Client: My target is a DUF4440 domain-containing protein from the Bacteroidota/Chlorobiota group, possibly one domain of it: MKPTLTTLLLLLSLALHAQEDRNSALFRAMQVQDSTFFERSFNRCDIEYLEEHITADLKFFHDQGGFQDRDTFFQNVKNNLCAGGPQKPIRKVDTNSLAVFPLYQNGQLYGAIQHGSHHFYLREAGKEDLWTSTAKFTHVWILVGETWKLSEVLSYDHLGPKDGD

My starting design is a 69-residue minibinder: SDEEKIKESQGIALMTLKFAVEDFDEEDKKEALKLIEKFEKAVAEGKPIEELSKKLNEIVKKQEEKINR

Modelled complex:
């Protein structure tokens, strides 16, 4: 007997509810993990925090900048993003865009997939932040002991300002 | 079981929140920790969590606004 429309709709409904409830403890934990990580590592250039919160095999995929392994990613943050100077790149997440998908192995939570949109700015003393781009992201977080570490970083669909448009 | 997986993930998540709020300003950290404790109790007792989660999110958004200024 062929599956009925009701059976197919139930299967689609289960797929649509795979993401974590926005009011769950896990969703809130990963929301705060995202904001803490990017504020400390990206915005405030806390290099020790960055080193402690990325995995040894981190991979970064950027649709315009290309691929970076862990060492390249770490050195680019340290030497380029955090080199100092009058303009500082700043990342701000669109919190309403966040979605979280828990990862289980043998019944144990081992990670989470988190995706959303974020915005980048240049900050300069005495000026308002200058918007430079918006992008989509997908991050894989791995739970190592009690610490969430960033393992996969996908940054894509970068859109810049339409100057003069 | 699915119930055991959900219970374990909630425990890990609440611990993650406790570590993360250590970076909050002292007043907001104190309030966030109170909400997390209530959240733990509500989960353990099977009580509704939506209002507690919304209150915690307000504190998180407040911290994010301070960062983004």
């Amino acid at each position: 007997m062929k599956p009925t429309l009701t059976t197919l709709l139930l299967l689609l409904s289960l797929a649509l509810h795979a993401q974590e409830d926005r009011n769950s403890a896990l969703f809130r934990a990963m929301q705060v993990q995202d904001s803490t990580f990017f504020e400390r590592s990206f915005n405030r250039c806390d290099i020790e925090y960055l080193e402690e919160h990325i995995t040894a095999d981190l991979k970064f995929f950027h649709d315009q900048g290309g691929f970076q392994d862990r060492d390249t990613f770490f050195q680019n943050v340290k030497n380029n993003l955090c080199a100092g100077g009058p303009q500082k790149p700043i990342r701000k997440v669109d919190t309403n865009s966040l979605a979280v998908f828990p990862l289980y192995q043998n019944g144990q939570l081992y990670g989470a997939i988190q995706h959303g949109s974020h915005h980048f700015y240049l900050r300069e003393a005495g000026k308002e932040d200058l918007w430079t781009s918006t992008a989509k992201f997908t991050h894989v977080w791995i739970l190592v002991g009690e610490t969430w570490k960033l393992s996969e970083v996908l940054s894509y669909d970068h859109l810049g300002p339409k100057d003069g448009d | 079981s699915d119930e055991e997986k959900i219970k374990e993930s909630q425990g890990i998540a609440l611990m993650t929140l406790k570590f993360a709020v250590e970076d909050f300003d002292e007043e907001d950290k104190k309030e966030a920790l109170k909400l997390i404790e209530k959240f733990e109790k509500a989960v353990a007792e099977g009580k509704p969590i939506e209002e507690l989660s919304k209150k915690l999110n307000e504190i998180v958004k407040k911290q994010e606004e301070k960062i983004n200024r």

How does it sit?

Consultant: All structures and binding effects here are predicted, not measured. Binder helices 1 and 3 lie against the target helix bearing Ala25, Arg28, Ala29 and Val32. Helix 1 also reaches the target's strand residues Tyr104, Leu109, Leu143 and Trp148, while helix 3 runs toward its Glu39 and Lys92.

Client: What's the effect on binding of Phe24 to Val, Ile49 to Tyr, Lys54 to Tyr and Glu64 to Val?

Consultant: Negative, as predicted. In the parent sequence, Phe24 touches target Val32, and Glu64 hydrogen-bonds to target Thr95, which a valine side chain cannot do. The other two hardly reach the target. The mutant has no reliable pose, so the cause stays open.

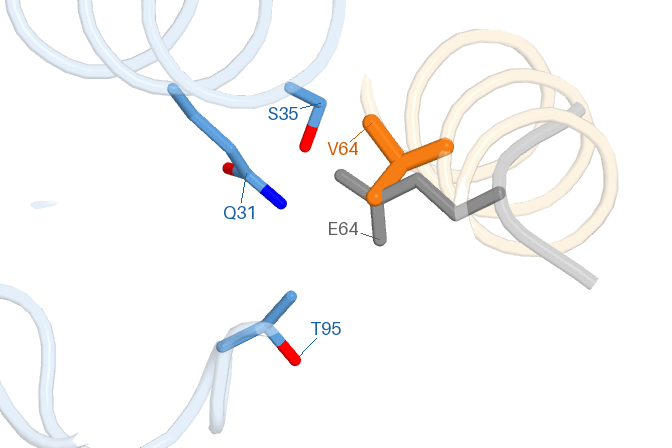
Glu64 to Val near target Gln31, Ser35 and Thr95, with the old side chain gray, the new one orange and target residues blue. In every panel, a dashed line is a polar contact in that particular model; the text goes by what most predictions agree on, which may be fewer bonds.

Client: Does affinity improve with Leu17 to Ile, Ala20 to Ile, Ser53 to Ala and Ile67 to Val?

Consultant: No, predicted affinity drops sharply, and the placement becomes uncertain. Leu17 and Ala20 normally sit against target Val32, where branched isoleucines may fit badly. Ala53 also gives up the hydroxyl that bonds to target Arg28, and Val67 shortens a side chain touching target Glu39.

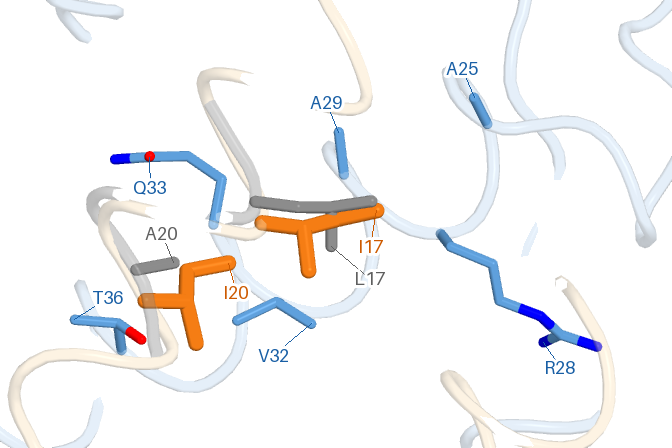
Leu17 to Ile and Ala20 to Ile, laid onto the parent pose, near target Arg28, Ala29 and Val32.

Client: Tell me whether Ile12 to Leu with Asn68 to His affects binding.

Consultant: It seems to: modelled binding weakens greatly, with no dependable pose. Ile12 nestles against target Leu109 and Leu143, and Asn68 rests on target Lys92. Either spot could be sensitive to shape.

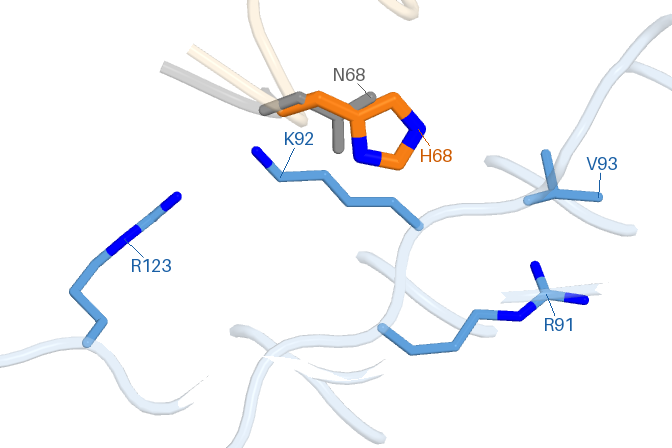
Asn68 to His near target Lys92, Val93 and Arg123.

Client: Is binding worse or better with Lys5 to Phe, Ile67 to Asn, Asn68 to Tyr and Arg69 to Tyr?

Consultant: Far worse, by prediction. Lys5 lies along target Tyr104, and Ile67 against target Glu39. The mutant turns position 67 polar and adds bulky rings at both ends of the binder, but without a credible pose I can't divide the blame.

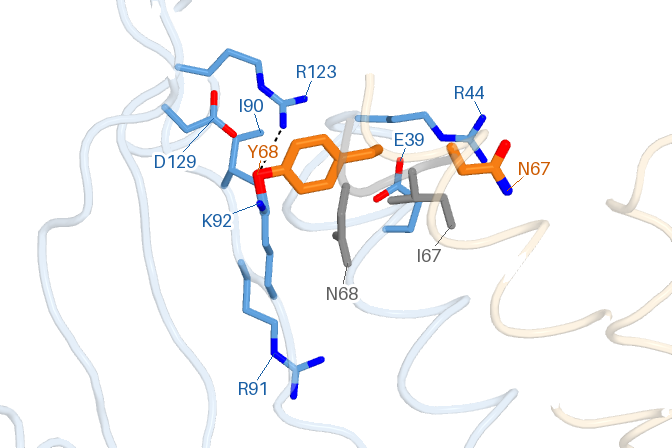
Asn68 to Tyr and Ile67 to Asn near target Glu39, Lys92 and Arg123.

Client: Do Lys5 to Met and Leu17 to Ile give better affinity than the parent sequence has?

Consultant: No, much poorer computed affinity, and no settled pose. Methionine keeps a long chain for target Tyr104 but drops the charge. Isoleucine moves the branch toward the backbone, where Leu17 meets target Arg28, Ala29 and Val32.

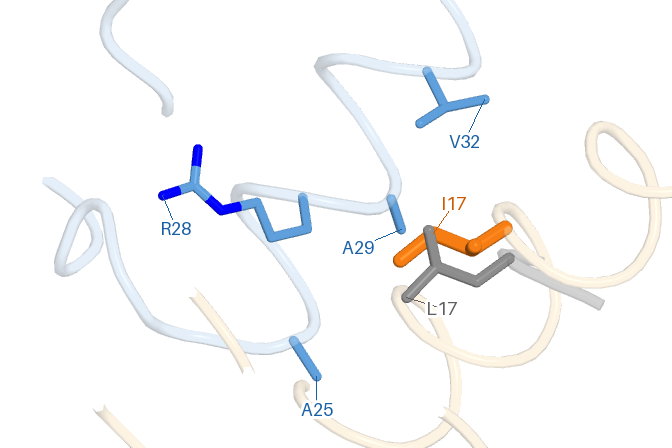
Leu17 to Ile, overlaid on the parent pose, near target Arg28, Ala29 and Val32.

Client: What's the effect of Leu17 to Val alone?

Consultant: Strongly negative in the prediction, which can't place the mutant with confidence. Valine, like isoleucine, branches beside the backbone and suits a helix less well. I infer that leucine's shape matters against target Ala29 and Val32, which fits both Ile17 mutants too.

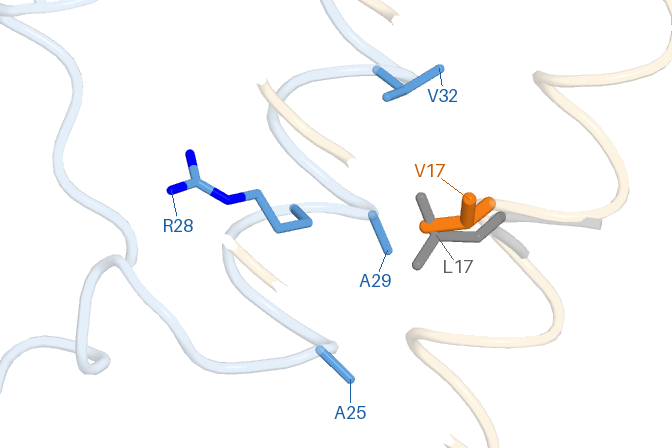
Leu17 to Val, overlaid on the parent pose, near target Ala25, Arg28, Ala29 and Val32.

Client: Does Glu8 to Pro improve affinity?

Consultant: No, expected affinity falls steeply, and the pose is unresolved. Glu8 only grazes target Gly107 and Gln108, so lost contacts explain little. Proline lacks a backbone amide hydrogen and probably disrupts helix 1.

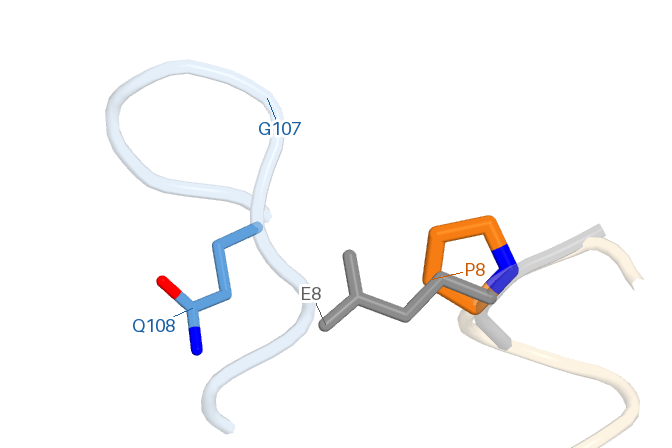
Glu8 to Pro near target Gly107 and Gln108.

Client: Tell me whether Lys5 to Arg with Ile67 to Leu affects binding.

Consultant: It doesn't appear to, in the model. Arg5 stays against target Tyr104 and Gly107, adding a backbone hydrogen bond with Tyr104, and Leu67 still meets target Glu39. Binder Phe24 leaves target Val32. These conservative replacements seem tolerated, but the parent sequence stays.

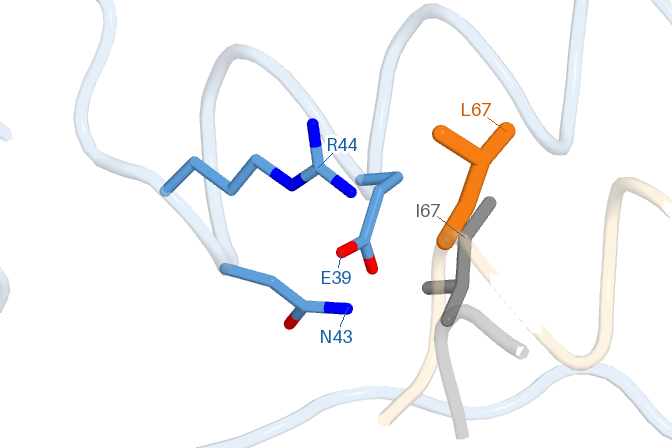
Ile67 to Leu near target Glu39, Asn43 and Arg44.

Client: Is binding worse or better with Ser9 to Gly?

Consultant: Worse, the prediction says, with no firm pose. Glycine removes the hydroxyl that bonds to target Tyr104 and makes a helix more flexible. Either could contribute.

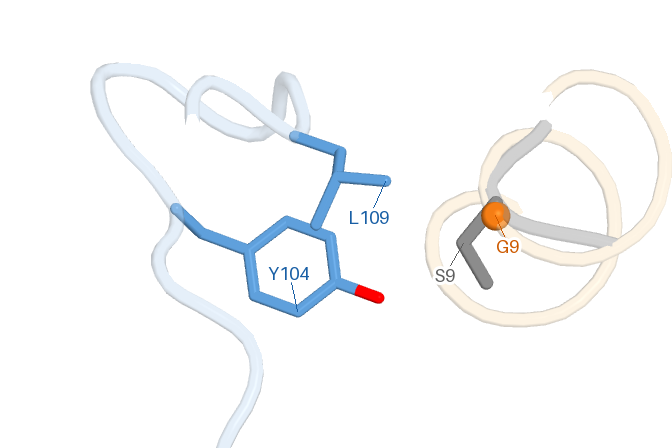
Ser9 to Gly near target Tyr104 and Leu109.

Client: Do Ser9 to Leu and Phe39 to Tyr beat the parent sequence on affinity?

Consultant: No, predicted affinity is far poorer. Leucine can't reproduce Ser9's bond to target Tyr104, and tyrosine adds a hydroxyl where Phe39, in binder helix 2, touches target Ala25. No trustworthy pose emerges to separate the two.

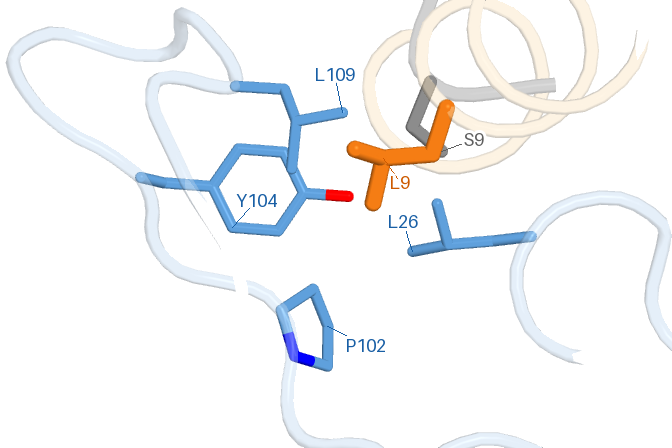
Ser9 to Leu, laid onto the parent pose, near target Leu26, Tyr104 and Leu109.

Client: What's the effect of Ser9 to Ala with Thr16 to Val?

Consultant: Heavily negative, as computed, and the docking is uncertain. Both replacements remove hydroxyls: Ser9's bonds to target Tyr104, Thr16's to target Trp148. Valine nearly matches threonine's shape, so the missing polar groups are plausible causes.

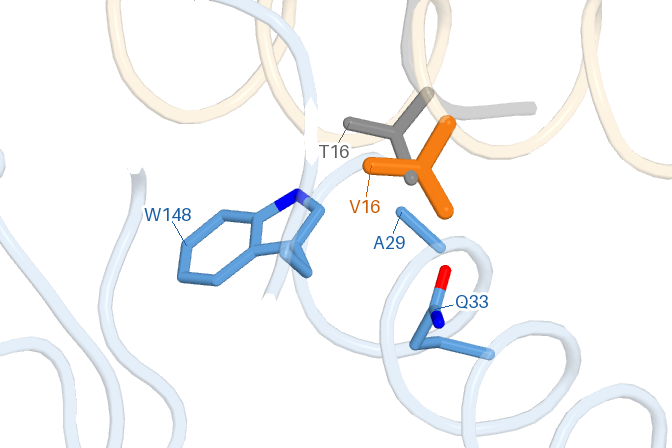
Thr16 to Val, laid onto the parent pose, near target Ala29, Gln33 and Trp148.

Client: Does Lys61 to Asp improve affinity?

Consultant: Yes, predicted affinity improves greatly. Lys61, in helix 3, merely brushes target Asn96, whereas Asp61 forms a salt bridge with target Arg28. Swapping a positive charge for a negative one near that arginine likely explains the gain. Binder Ile12 also reaches target Trp148, though binder Leu14, Leu17 and Phe24 each give up some contact. This becomes the parent sequence.

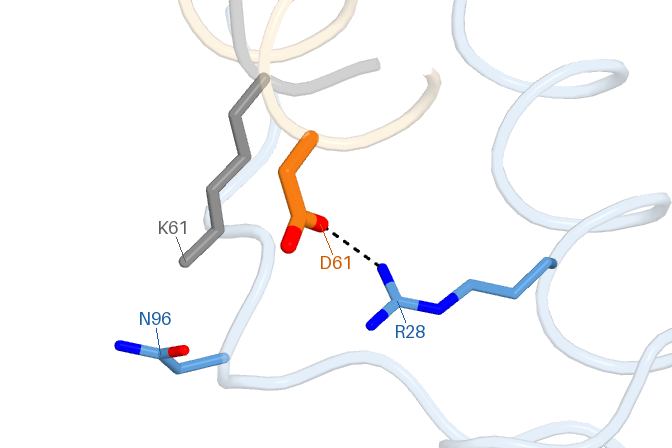
Lys61 to Asp near target Arg28 and Asn96.

Client: Tell me whether Glu64 to Phe affects binding.

Consultant: It seems to: computed binding weakens severely. The ring touches target Gln31, Val32 and Ser35, but loses the hydrogen bond Glu64 makes to Ser35 in this parent. Binder Asn68 also loses its bond to target Thr95. Position 64 apparently needs a polar group, consistent with the Val64 mutant.

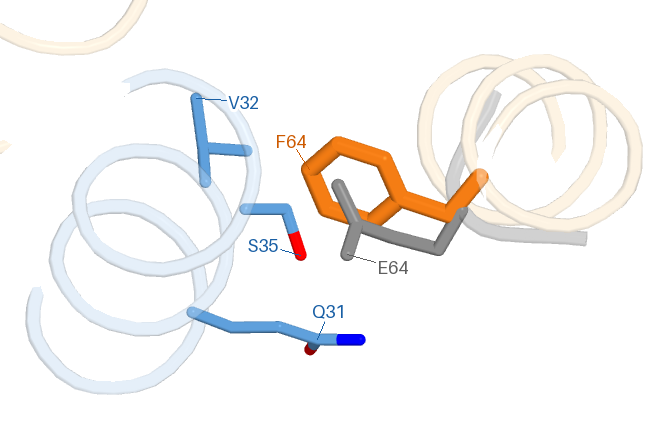
Glu64 to Phe near target Gln31, Val32 and Ser35.

Client: Is binding worse or better with Lys5 to Ala, Glu8 to His, Thr16 to Ser and Asp23 to Glu?

Consultant: Much worse, as modelled. Ser16 keeps the hydrogen bond to target Trp148 but, lacking threonine's methyl, loses the snug fit against it and target Ala29. His8 trades a bond to target Leu109's backbone for one to target Gln108. Ala5 still touches target Tyr104, and Glu23 still pairs with target Arg40. Binder Ile12 and Leu17 also shed contacts, so looser helix 1 packing is my guess.

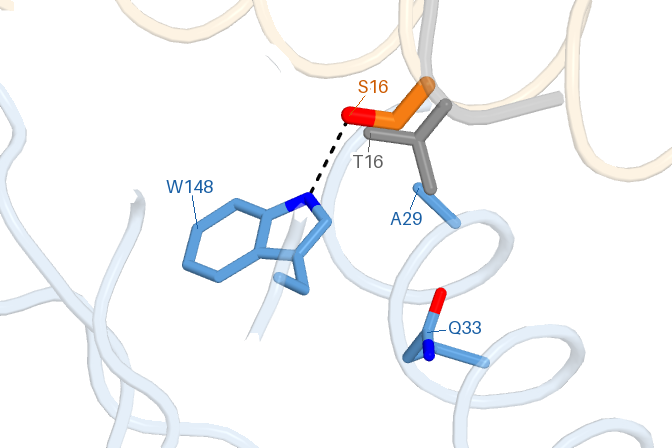
Thr16 to Ser near target Ala29, Gln33 and Trp148.

Client: Do Ser9 to Lys and Gln63 to Tyr give better affinity than the parent sequence has?

Consultant: Yes, better predicted affinity. Ser9 makes only glancing contact in this parent, while Lys9 stretches along target Leu26 to a salt bridge with target Glu20. Gln63 has no lasting contact, while Tyr63 covers target Val32 and hydrogen-bonds to target Thr36. Each pairs a nonpolar stretch with a polar tip, and either may help. Both carry forward.

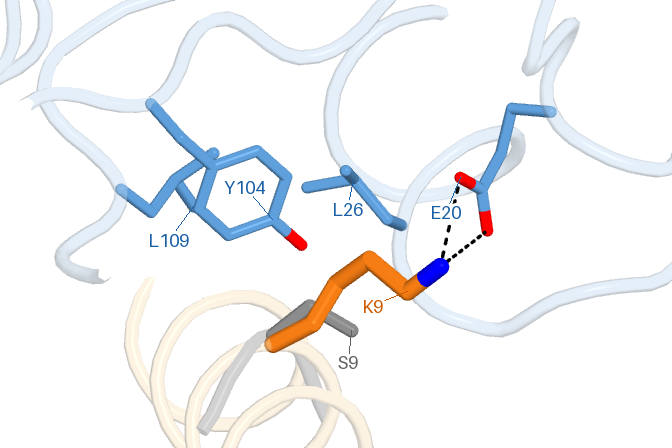
Ser9 to Lys near target Glu20, Leu26, Tyr104 and Leu109.

Client: What's the effect of Glu8 to Asp with Lys9 to Phe?

Consultant: Very negative, by prediction. The shorter Asp8 loses the bond to target Leu109's backbone. Phe9 still touches target Leu26 but cannot pair with target Glu20, and binder Ala13 slips off Leu26. Reach and charge may both matter.

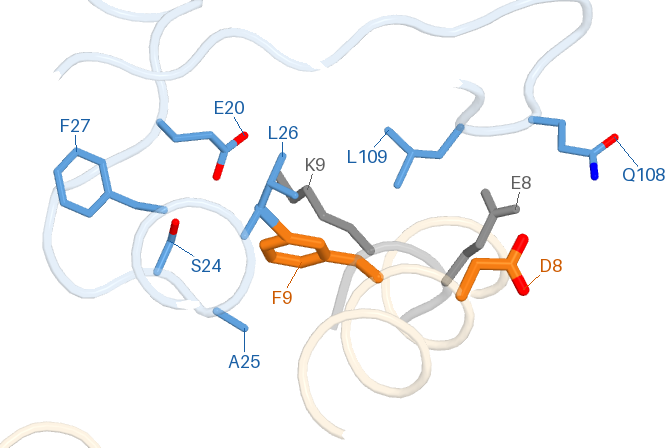
Lys9 to Phe and Glu8 to Asp near target Glu20, Leu26, Gln108 and Leu109.

Client: Does affinity improve with Lys5 to His and Asn68 to Glu?

Consultant: No, modelled affinity drops a long way. His5 keeps target Tyr104 but loses target Gly107. Asn68 bonds to target Ser35 and the backbone of target Val93, whereas Glu68, which can't donate hydrogen bonds when charged, bonds to target Thr95 instead. Binder Tyr63 also leaves target Val32. The loss may come from either end.

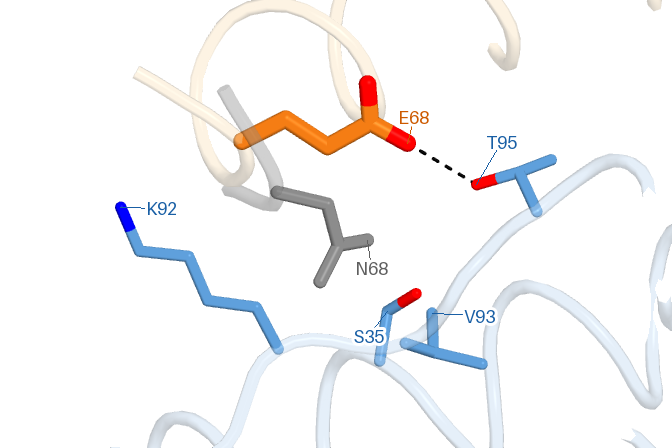
Asn68 to Glu near target Ser35, Val93 and Thr95.

Client: Tell me whether Phe19 to Lys, Glu22 to Pro, Asp23 to Glu and Glu40 to Met affect binding.

Consultant: They seem to: predicted binding improves. Asp23 pairs with target Arg40, and the longer Glu23 reaches target Arg44 as well. Lys19 keeps Phe19's contact with target Glu146 and adds a hydrogen bond to its backbone. Pro22 and Met40, like the residues they replace, make no persistent target contact. The added salt bridge is plausible as a cause but isn't isolated. All four join the parent sequence.

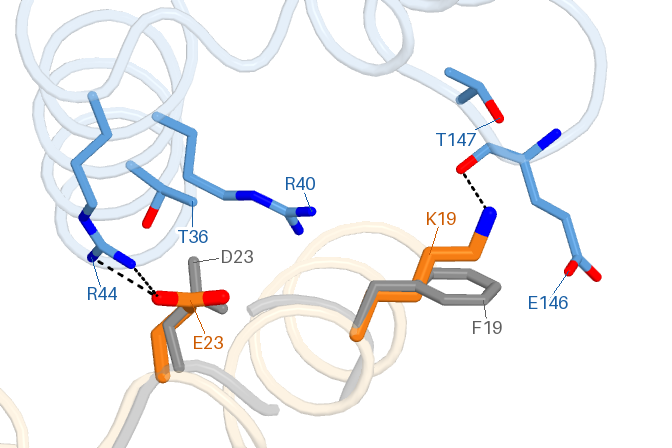
Asp23 to Glu and Phe19 to Lys near target Arg40, Arg44 and Glu146.

Client: Is binding worse or better with Lys19 to Glu and Glu64 to Gln?

Consultant: Neither; predicted binding is about unchanged, so the parent sequence stays. Glu19 loses contact with the like-charged target Glu146. Gln64 keeps the hydrogen bond to target Ser35 and adds one to target Gln31, while binder Asn68 loses several contacts. Unless the effects cancel, position 19 matters little and position 64 needs polarity more than charge.

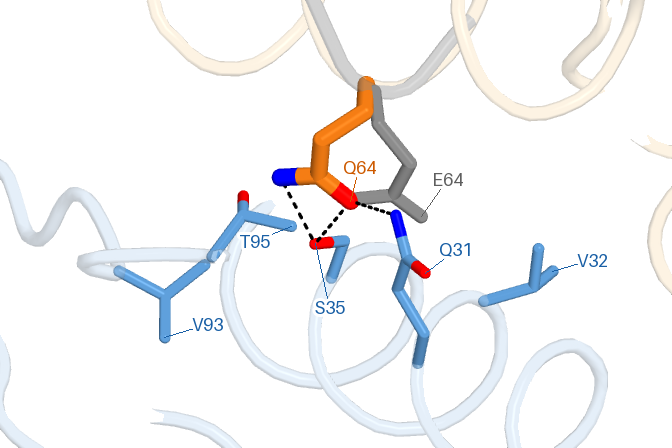
Glu64 to Gln near target Gln31, Ser35 and Thr95.

Client: Which design is best overall?

Consultant: The one with Lys9, Lys19, Pro22, Glu23, Met40, Asp61 and Tyr63. It has a confidently modelled interface and is predicted to bind far better than the start.

Its sequence is: SDEEKIKEKQGIALMTLKKAVPEFDEEDKKEALKLIEKFMKAVAEGKPIEELSKKLNEIVDKYEEKINR

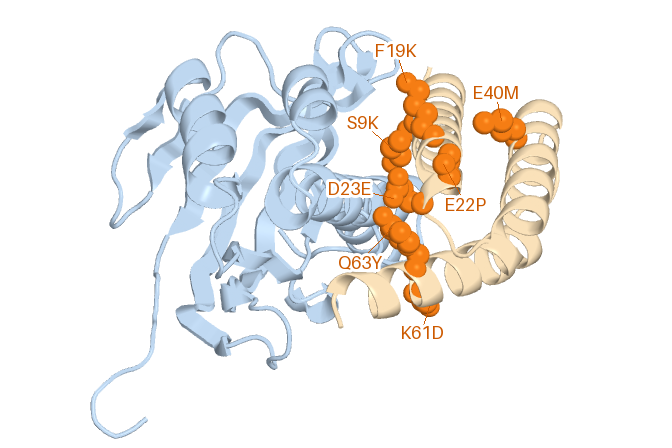
The final complex, with the target pale blue, the binder pale orange and side chains that differ from the start as orange spheres.

Client: What does this target want from a binder?

Consultant: The predictions favor a close-fitting nonpolar center on helix 1: Ile12 against target Leu109, Leu143 and Trp148, Ala13 against target Ala25 and Leu26, and Leu17 against target Ala29 and Val32. Thr16 seems to offer target Trp148 both a methyl and a hydroxyl.

Around that center, they favor complementary charges. Asp61 facing target Arg28 has the clearest support. Lys9 facing target Glu20, and Glu23 facing target Arg40 and Arg44, come from mutants with several replacements, as does Tyr63 over target Val32 and Thr36. Near target Ser35, they favor hydrogen-bonding side chains: Glu or Gln at 64, and Asn at 68.

They argue against proline at 8, glycine at 9, valine or probably isoleucine at 17, and phenylalanine at 64. Less certainly, they also discourage purely nonpolar side chains at 9 and replacing Thr16 or Asn68.